The target is thioredoxin from Mycobacteriaceae: MTTQDITAERFNETIINNEIVLVDFWASWCGPCRAFAPTFAASSEKHPDVVHAKVDTEAEQQLAAAADIRSIPTLMAFKKGKLVFNQAGALPPAALEELVQKVKEFDIDAAMAEQENGQPE

The starting binder is a nanobody: QVQLVESGGGLVQPGGRLRLSCAASGFTSGITLMQWYRQSPGTERELVAAIDTFNGETDYGDSVKGRFTISRDNAKTTVYLEMNSLKPEDTATYYCSAIADLKRYWGRGTQVTVSS

Co-folded model of the target and the binder:
Amino acid sequence: MTTQDITAERFNETIINNEIVLVDFWASWCGPCRAFAPTFAASSEKHPDVVHAKVDTEAEQQLAAAADIRSIPTLMAFKKGKLVFNQAGALPPAALEELVQKVKEFDIDAAMAEQENGQPE
Amino acid sequence: QVQLVESGGGLVQPGGRLRLSCAASGFTSGITLMQWYRQSPGTERELVAAIDTFNGETDYGDSVKGRFTISRDNAKTTVYLEMNSLKPEDTATYYCSAIADLKRYWGRGTQVTVSS
Repeated sequence: MTTQDITAERFNETIINNEIVLVDFWASWCGPCRAFAPTFAASSEKHPDVVHAKVDTEAEQQLAAAADIRSIPTLMAFKKGKLVFNQAGALPPAALEELVQKVKEFDIDAAMAEQENGQPE
Repeated sequence: QVQLVESGGGLVQPGGRLRLSCAASGFTSGITLMQWYRQSPGTERELVAAIDTFNGETDYGDSVKGRFTISRDNAKTTVYLEMNSLKPEDTATYYCSAIADLKRYWGRGTQVTVSS
């Protein structure tokens, strides 16, 4: 079992101390959240190098508000402490796997660089 | 369709001020980062300012620190660049940029000219 239930107190340290963190914002009354949980858990088993965190929005109402959660489930991804993915709704297993690969490949340092060559297209 | 539309550019005297706006529309995934870049002829494009959409943290290029401020509106669909104490060196095309779904998007740019 590799998913982690995290509280508001541990949220920032989790994001900062791990290179890649996925966060599933959920609640027990949310049918789609419960349906997504097995997909998220399977991903955590396949990718032990990626933190799979779960935030119960009923228990962590202030964190959910600060994160601007307007519907659940919502999936966020953080890389090197920065938000890199934010989407309401569950993902099918193939889409979640694709997301993990895209996050691993995403160059956040280049995205924050002071210079880029060429003109935008 | 995804769009970033800049506005607010123009001609201004040294020491003047301008406010640029960038309106984002058509995004189905949440925007995670919004930035302003600028480029003048013969130079590389440079980062001017960035704002993280999760926690609101901002970052600035060294040449504009203390003079420029990036912010977002309450609806979080528009980003602004307040430019104060403008110098001729600030003359450039200013581009809005956003990252969503791990992809970078660019606006078309708005011209800022600082000249007597």

The site spans the target's strand residues K82 to Q87, a neighboring hydrophobic patch, and the C-terminal stretch from L99 onward. Both chains are numbered sequentially, without antibody conventions. All structures and outcomes here come from computational prediction and assessment of the interface, not from measurement.

## Design 1: T28I

As far as binding goes, T28I is predicted to be detrimental. Neither side chain at this CDR1 position makes steady contact with the target. Nearby, binder G30 loses its backbone hydrogen bond to target N86, suggesting an indirect effect on the loop.

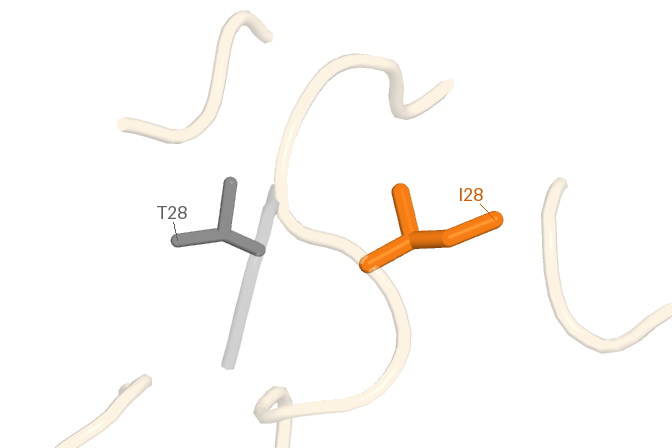
T28I, with the old binder overlaid on the new pose, the old side chain gray and the new orange; target residues, blue in other close-ups, are too distant to appear. Dashes in these pictures mark polar contacts in a single prediction; a bond that most other predictions lack is treated as absent in the text.

## Design 2: L102P

Against the best design so far, L102P loses heavily on predicted affinity. The CDR3 leucine nestles against target V84, K102, V103 and F106. Proline is shorter and constrains the backbone, which may explain why no reliable complex emerges.

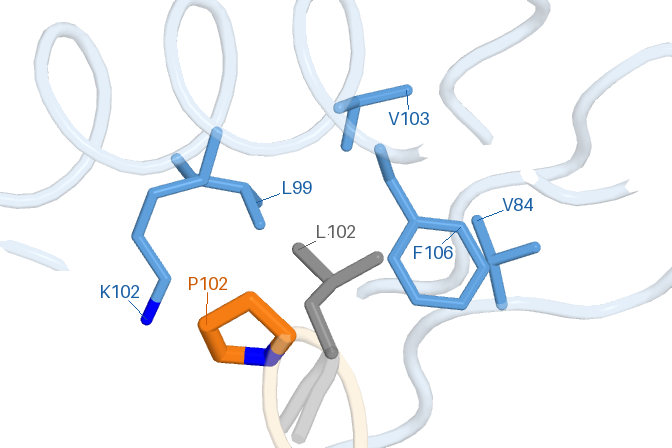
L102P overlaid on the earlier pose, beside target V84, K102, V103 and F106.

## Design 3: F54L

F54L is predicted to weaken binding. The CDR2 phenylalanine sits among target F11, A67, M76, F78 and L83. With leucine the binder's placement becomes uncertain, so hydrophobicity alone seems insufficient here.

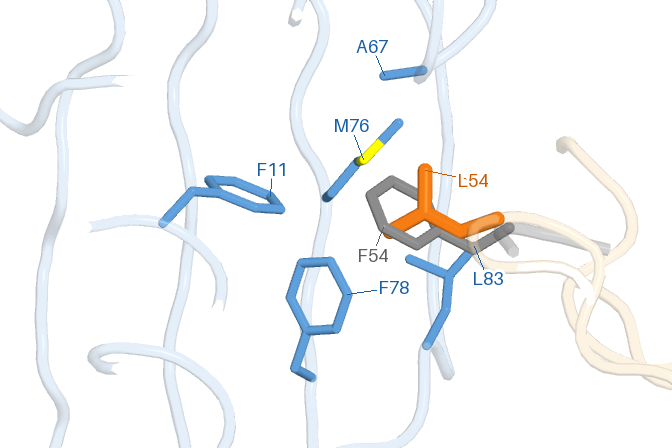
F54L with target F11, A67, M76, F78 and L83.

## Design 4: T32I/D101N

The T32I/D101N form is expected to grip the target far less tightly. In CDR1, T32 rests on target L83, V84 and F85, while D101 in CDR3 forms a salt bridge with target K102. The variant, which adds bulk and removes that charge, cannot be placed reliably. Either mutation could be responsible.

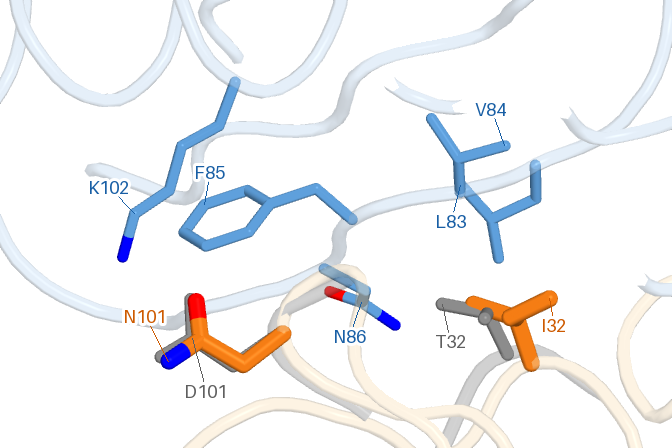
T32I/D101N with target L83 to N86 and K102.

## Design 5: T32Y/D101V

T32Y/D101V strongly disfavors binding in the model, and again no dependable pose results. Tyrosine may crowd the target strand, and valine cannot pair with target K102, but their effects cannot be separated.

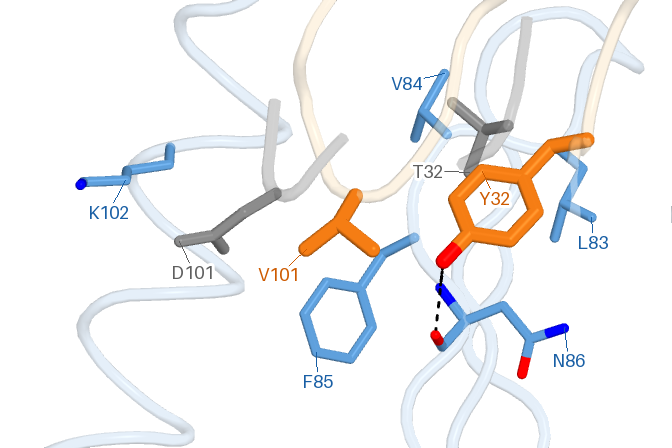
T32Y/D101V with target L83 to N86 and K102.

## Design 6: Q35I

The Q35I change seems to hurt predicted binding. The CDR1 glutamine hydrogen-bonds to the backbone of target A111. Isoleucine has no polar group to replace that bond and only grazes the alanine.

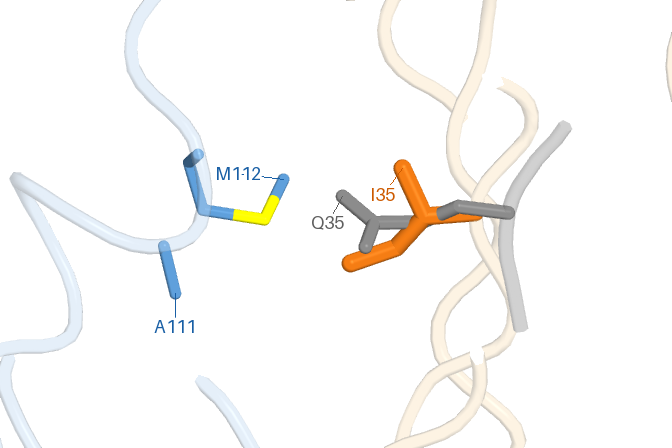
Q35I with target A111 and M112.

## Design 7: S29Q

For binding, S29Q is computed to be detrimental. Like serine, the CDR1 glutamine hydrogen-bonds to target Q87, and it also lies against that residue. These contacts do not explain the loss.

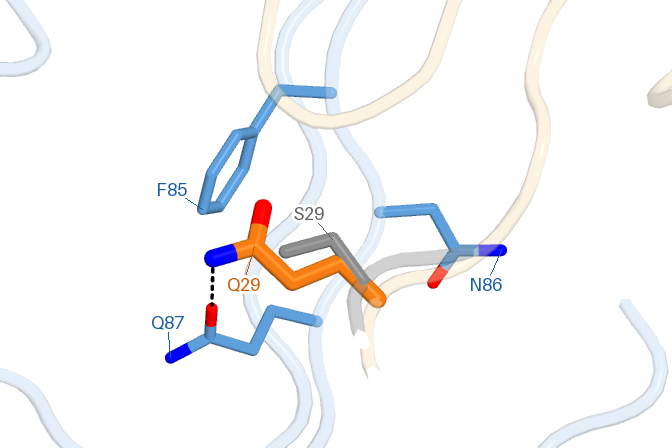
S29Q with target F85, N86 and Q87.

## Design 8: F54V

F54V falls far behind the best design so far on predicted affinity, with no convincing pose. Valine is smaller than leucine and fares worse still, suggesting that the patch around target M76 and F78 needs a large side chain.

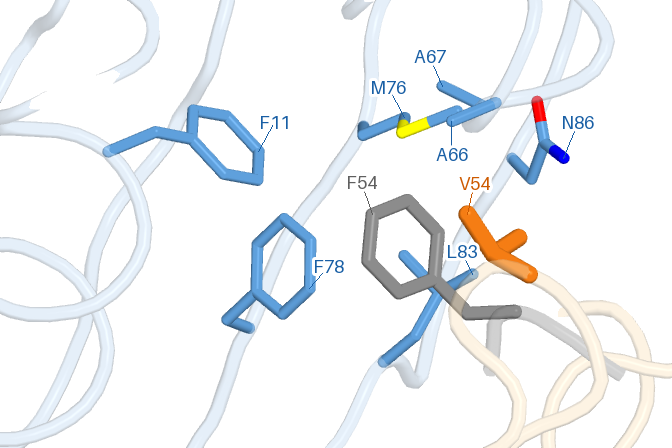
F54V with target residues including F11, M76, F78 and L83.

## Design 9: I99L

I99L is predicted to strengthen binding and is carried forward. Both isomers at this CDR3 position lean on target F106, so the contacts offer no clear explanation. Leucine, branching farther from the backbone, may simply fit the ring better.

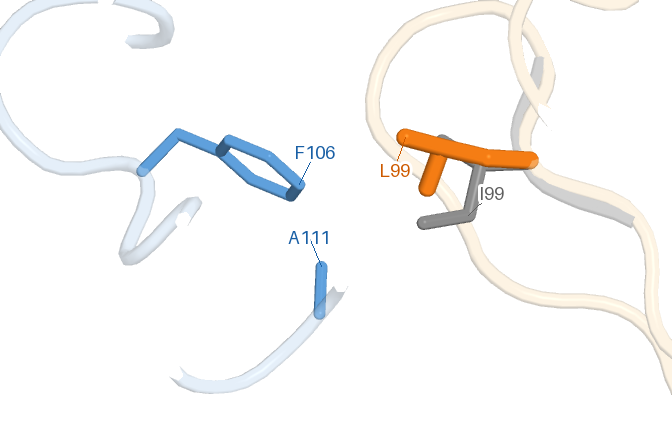
I99L with target F106 and A111.

## Design 10: S29F/L102F

The S29F/L102F form is modelled to hold the target much less tightly, and its position is unresolved. Phenylalanine at 29 cannot keep serine's hydrogen bond to target Q87, while at 102 it puts a rigid ring where leucine meets target V84 and F106. Neither can be blamed individually.

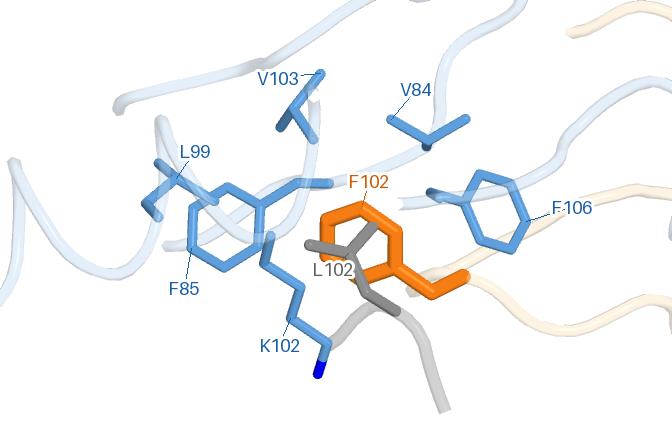
L102F with target V84, F85, L99, K102, V103 and F106.

## Design 11: L102W

L102W disfavors binding in this prediction. Tryptophan keeps leucine's partners and also reaches target F85 and L99, while binder K76 gains contacts with target A66 and D68. However, binder S29 and Q35 lose their hydrogen bonds to target Q87 and A111. Accommodating the larger ring may cost more than it returns here.

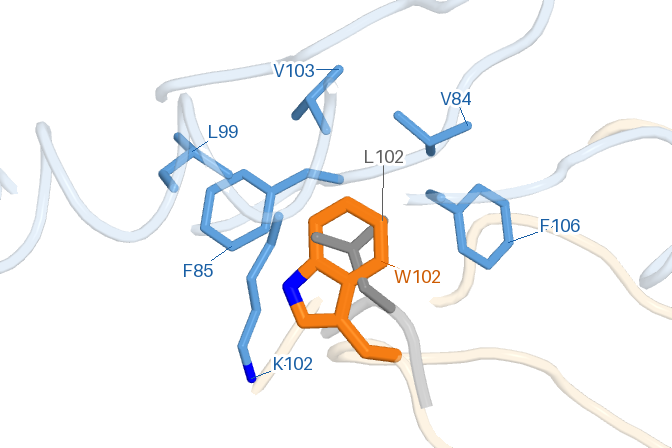
L102W with target V84, F85, L99, K102, V103 and F106.

## Design 12: T32V/D52W

The T32V/D52W change seems to help predicted binding greatly, and both mutations are kept. Valine matches threonine's shape and retains its contacts with target L83 to F85. In CDR2, D52 only brushes target K82 and L83, whereas tryptophan lies against K82, I108 and M112. Both add nonpolar surface, a plausible source of the gain, but neither is tested alone.

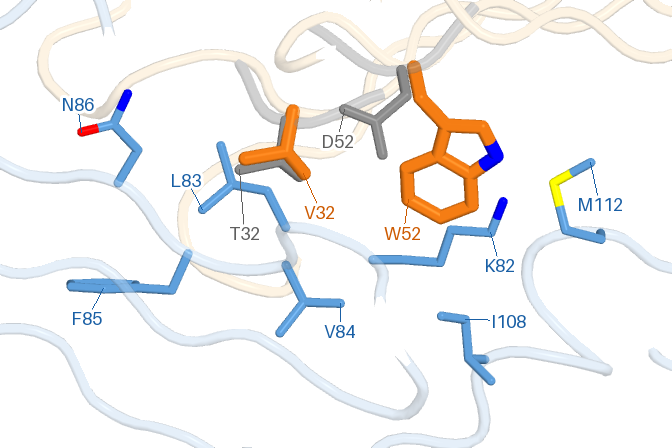
T32V/D52W with target K82 to N86, I108 and M112.

## Design 13: V32E/Q35Y

V32E/Q35Y is predicted to be highly detrimental to binding, and yields no trustworthy complex. Glutamate brings a charge to the hydrophobic target residues L83 to F85, and tyrosine replaces the glutamine that bonds to target A111. Either could be disruptive.

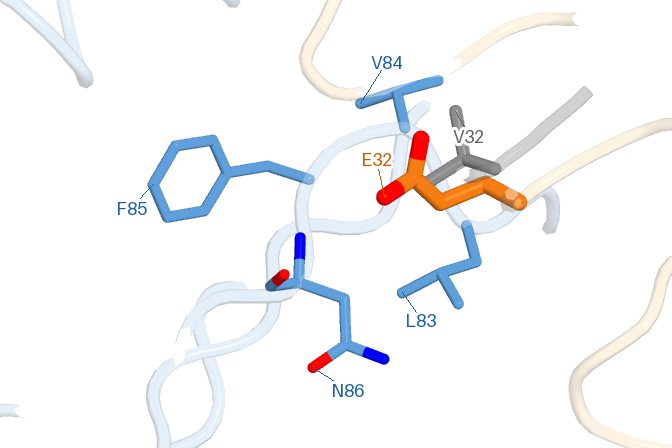
V32E with target L83, V84, F85 and N86.

## Design 14: D59L

Against the best design so far, D59L loses on computed affinity. Leucine turns a glancing CDR2 contact with target M112 into real packing, but the salt bridge between binder K76 and target D68 disappears. That distant loss may offset the local gain.

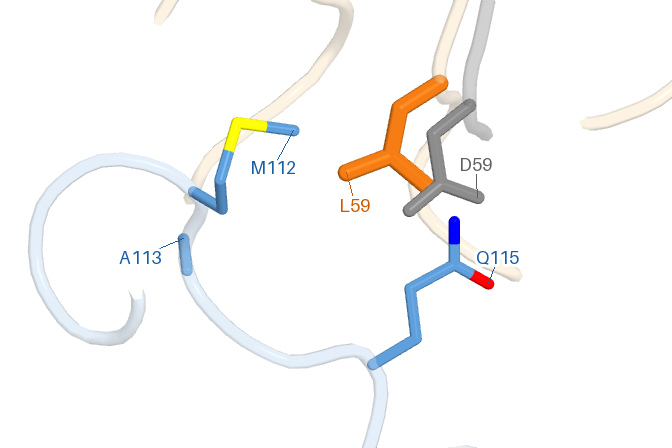
D59L with target M112, A113 and Q115.

## Design 15: L102W

L102W, now made alongside V32 and W52, is predicted to strengthen binding and is retained. Tryptophan again extends leucine's contacts to target F85 and L99. Binder S29 loses its bond to target Q87, and binder K76 its salt bridge, but this time Q35 stays bonded to target A111. That difference may explain the reversal from design 11: a mutation's value depends on its background.

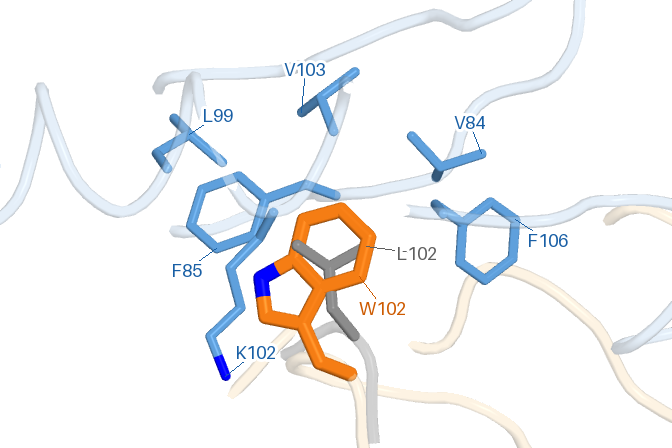
L102W with target V84, F85, L99, K102, V103 and F106.

## Design 16: D101Q

The D101Q form is expected to grip the target less tightly. By now D101 has no salt bridge and merely skims target F85 and Q87. Glutamine gains a hydrogen bond to Q87, so the contacts leave the decline unexplained.

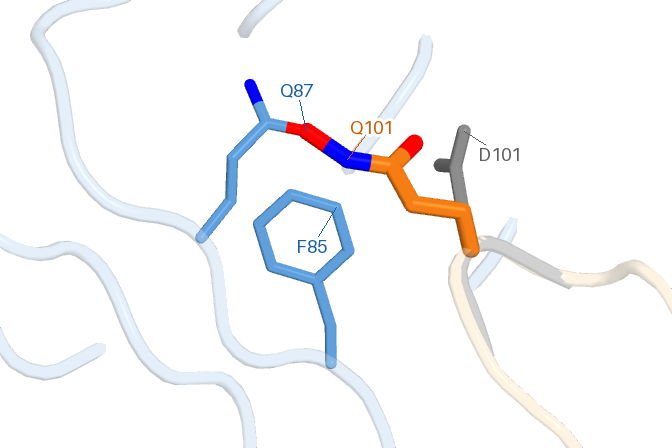
D101Q with target F85 and Q87.

## Design 17: L33E

L33E strongly disfavors modelled binding. The CDR1 leucine rests on target M112, which glutamate scarcely reaches, and the binder shifts. Binder A75 and K76 gain contacts with target R70 and D68, but binder Q35, A50 and W52 lose theirs with target A111, M112 and I108, respectively. A charge appears to unsettle this hydrophobic cluster.

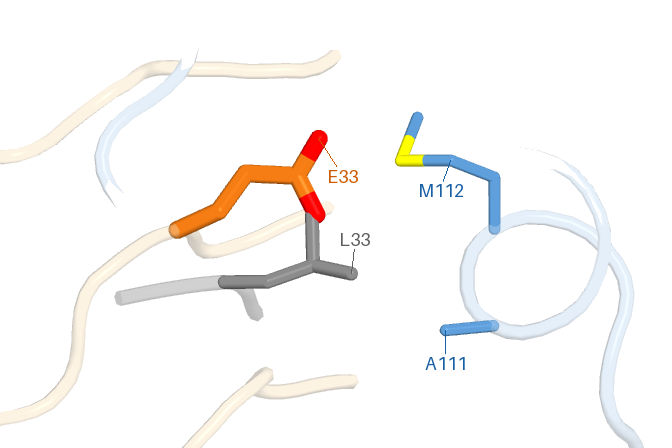
L33E with target A111 and M112.

## Design 18: G30S/T53F

The G30S/T53F change seems to hurt predicted binding. Serine touches target N86 and bonds to its backbone, but glycine's backbone-to-backbone pairing is gone. In CDR2, threonine's faint contact with target L83 gives way to a phenylalanine with no stable partner. The cost cannot be assigned to either mutation.

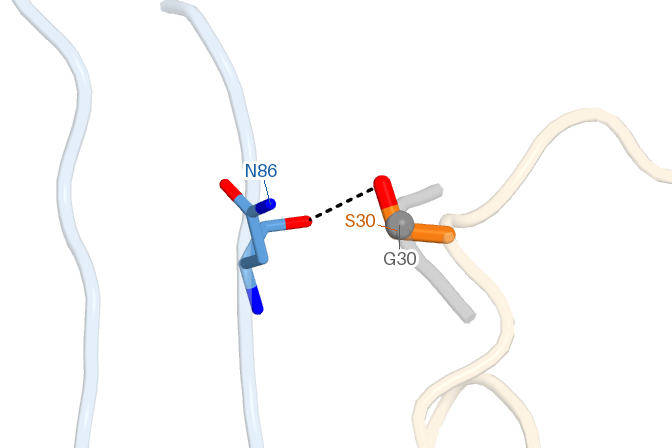
G30S with target N86.

## The resulting binder

The best design overall comes from design 15 and carries T32V/D52W/I99L/L102W. Its interface is modelled with confidence, and it is predicted to bind far better than the starting nanobody.

Its sequence is: QVQLVESGGGLVQPGGRLRLSCAASGFTSGIVLMQWYRQSPGTERELVAAIWTFNGETDYGDSVKGRFTISRDNAKTTVYLEMNSLKPEDTATYYCSALADWKRYWGRGTQVTVSS

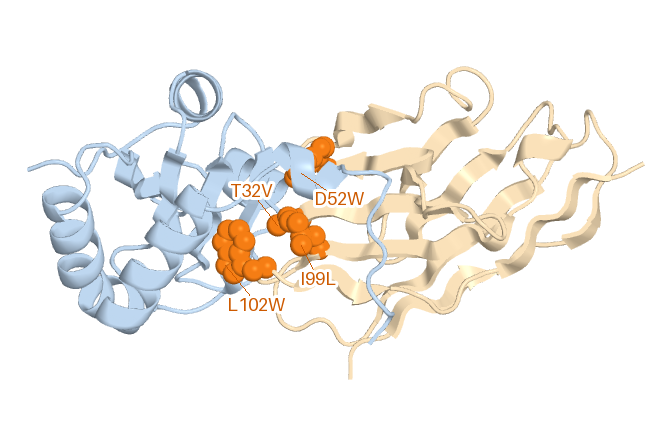
The final complex, with the target pale blue, the binder pale orange and the mutated side chains as orange spheres.

## What this target wants

The predictions favor well-fitted hydrophobic side chains. Binder position 54 prefers phenylalanine to smaller aliphatic residues against target F11, M76 and F78. Around target F106, leucine suits binder position 99, and tryptophan suits 102 once V32 and W52 are present. Those two are favored as a pair, with compact valine on the target strand and broad tryptophan against target I108 and M112. Binder L33 supplies further nonpolar contact with M112.

Polar anchors complete the modelled interface: binder G30 pairs with the backbone of target N86, binder Q35 and R104 bond to the backbone of target A111, and binder E57 forms a salt bridge with target K82.

The predictions argue against shrinking F54, placing proline at 102, putting a negative charge at 33 or replacing Q35 with isoleucine. An added contact is not enough, as S29Q, D59L and D101Q show, so each mutation must be judged across the whole interface.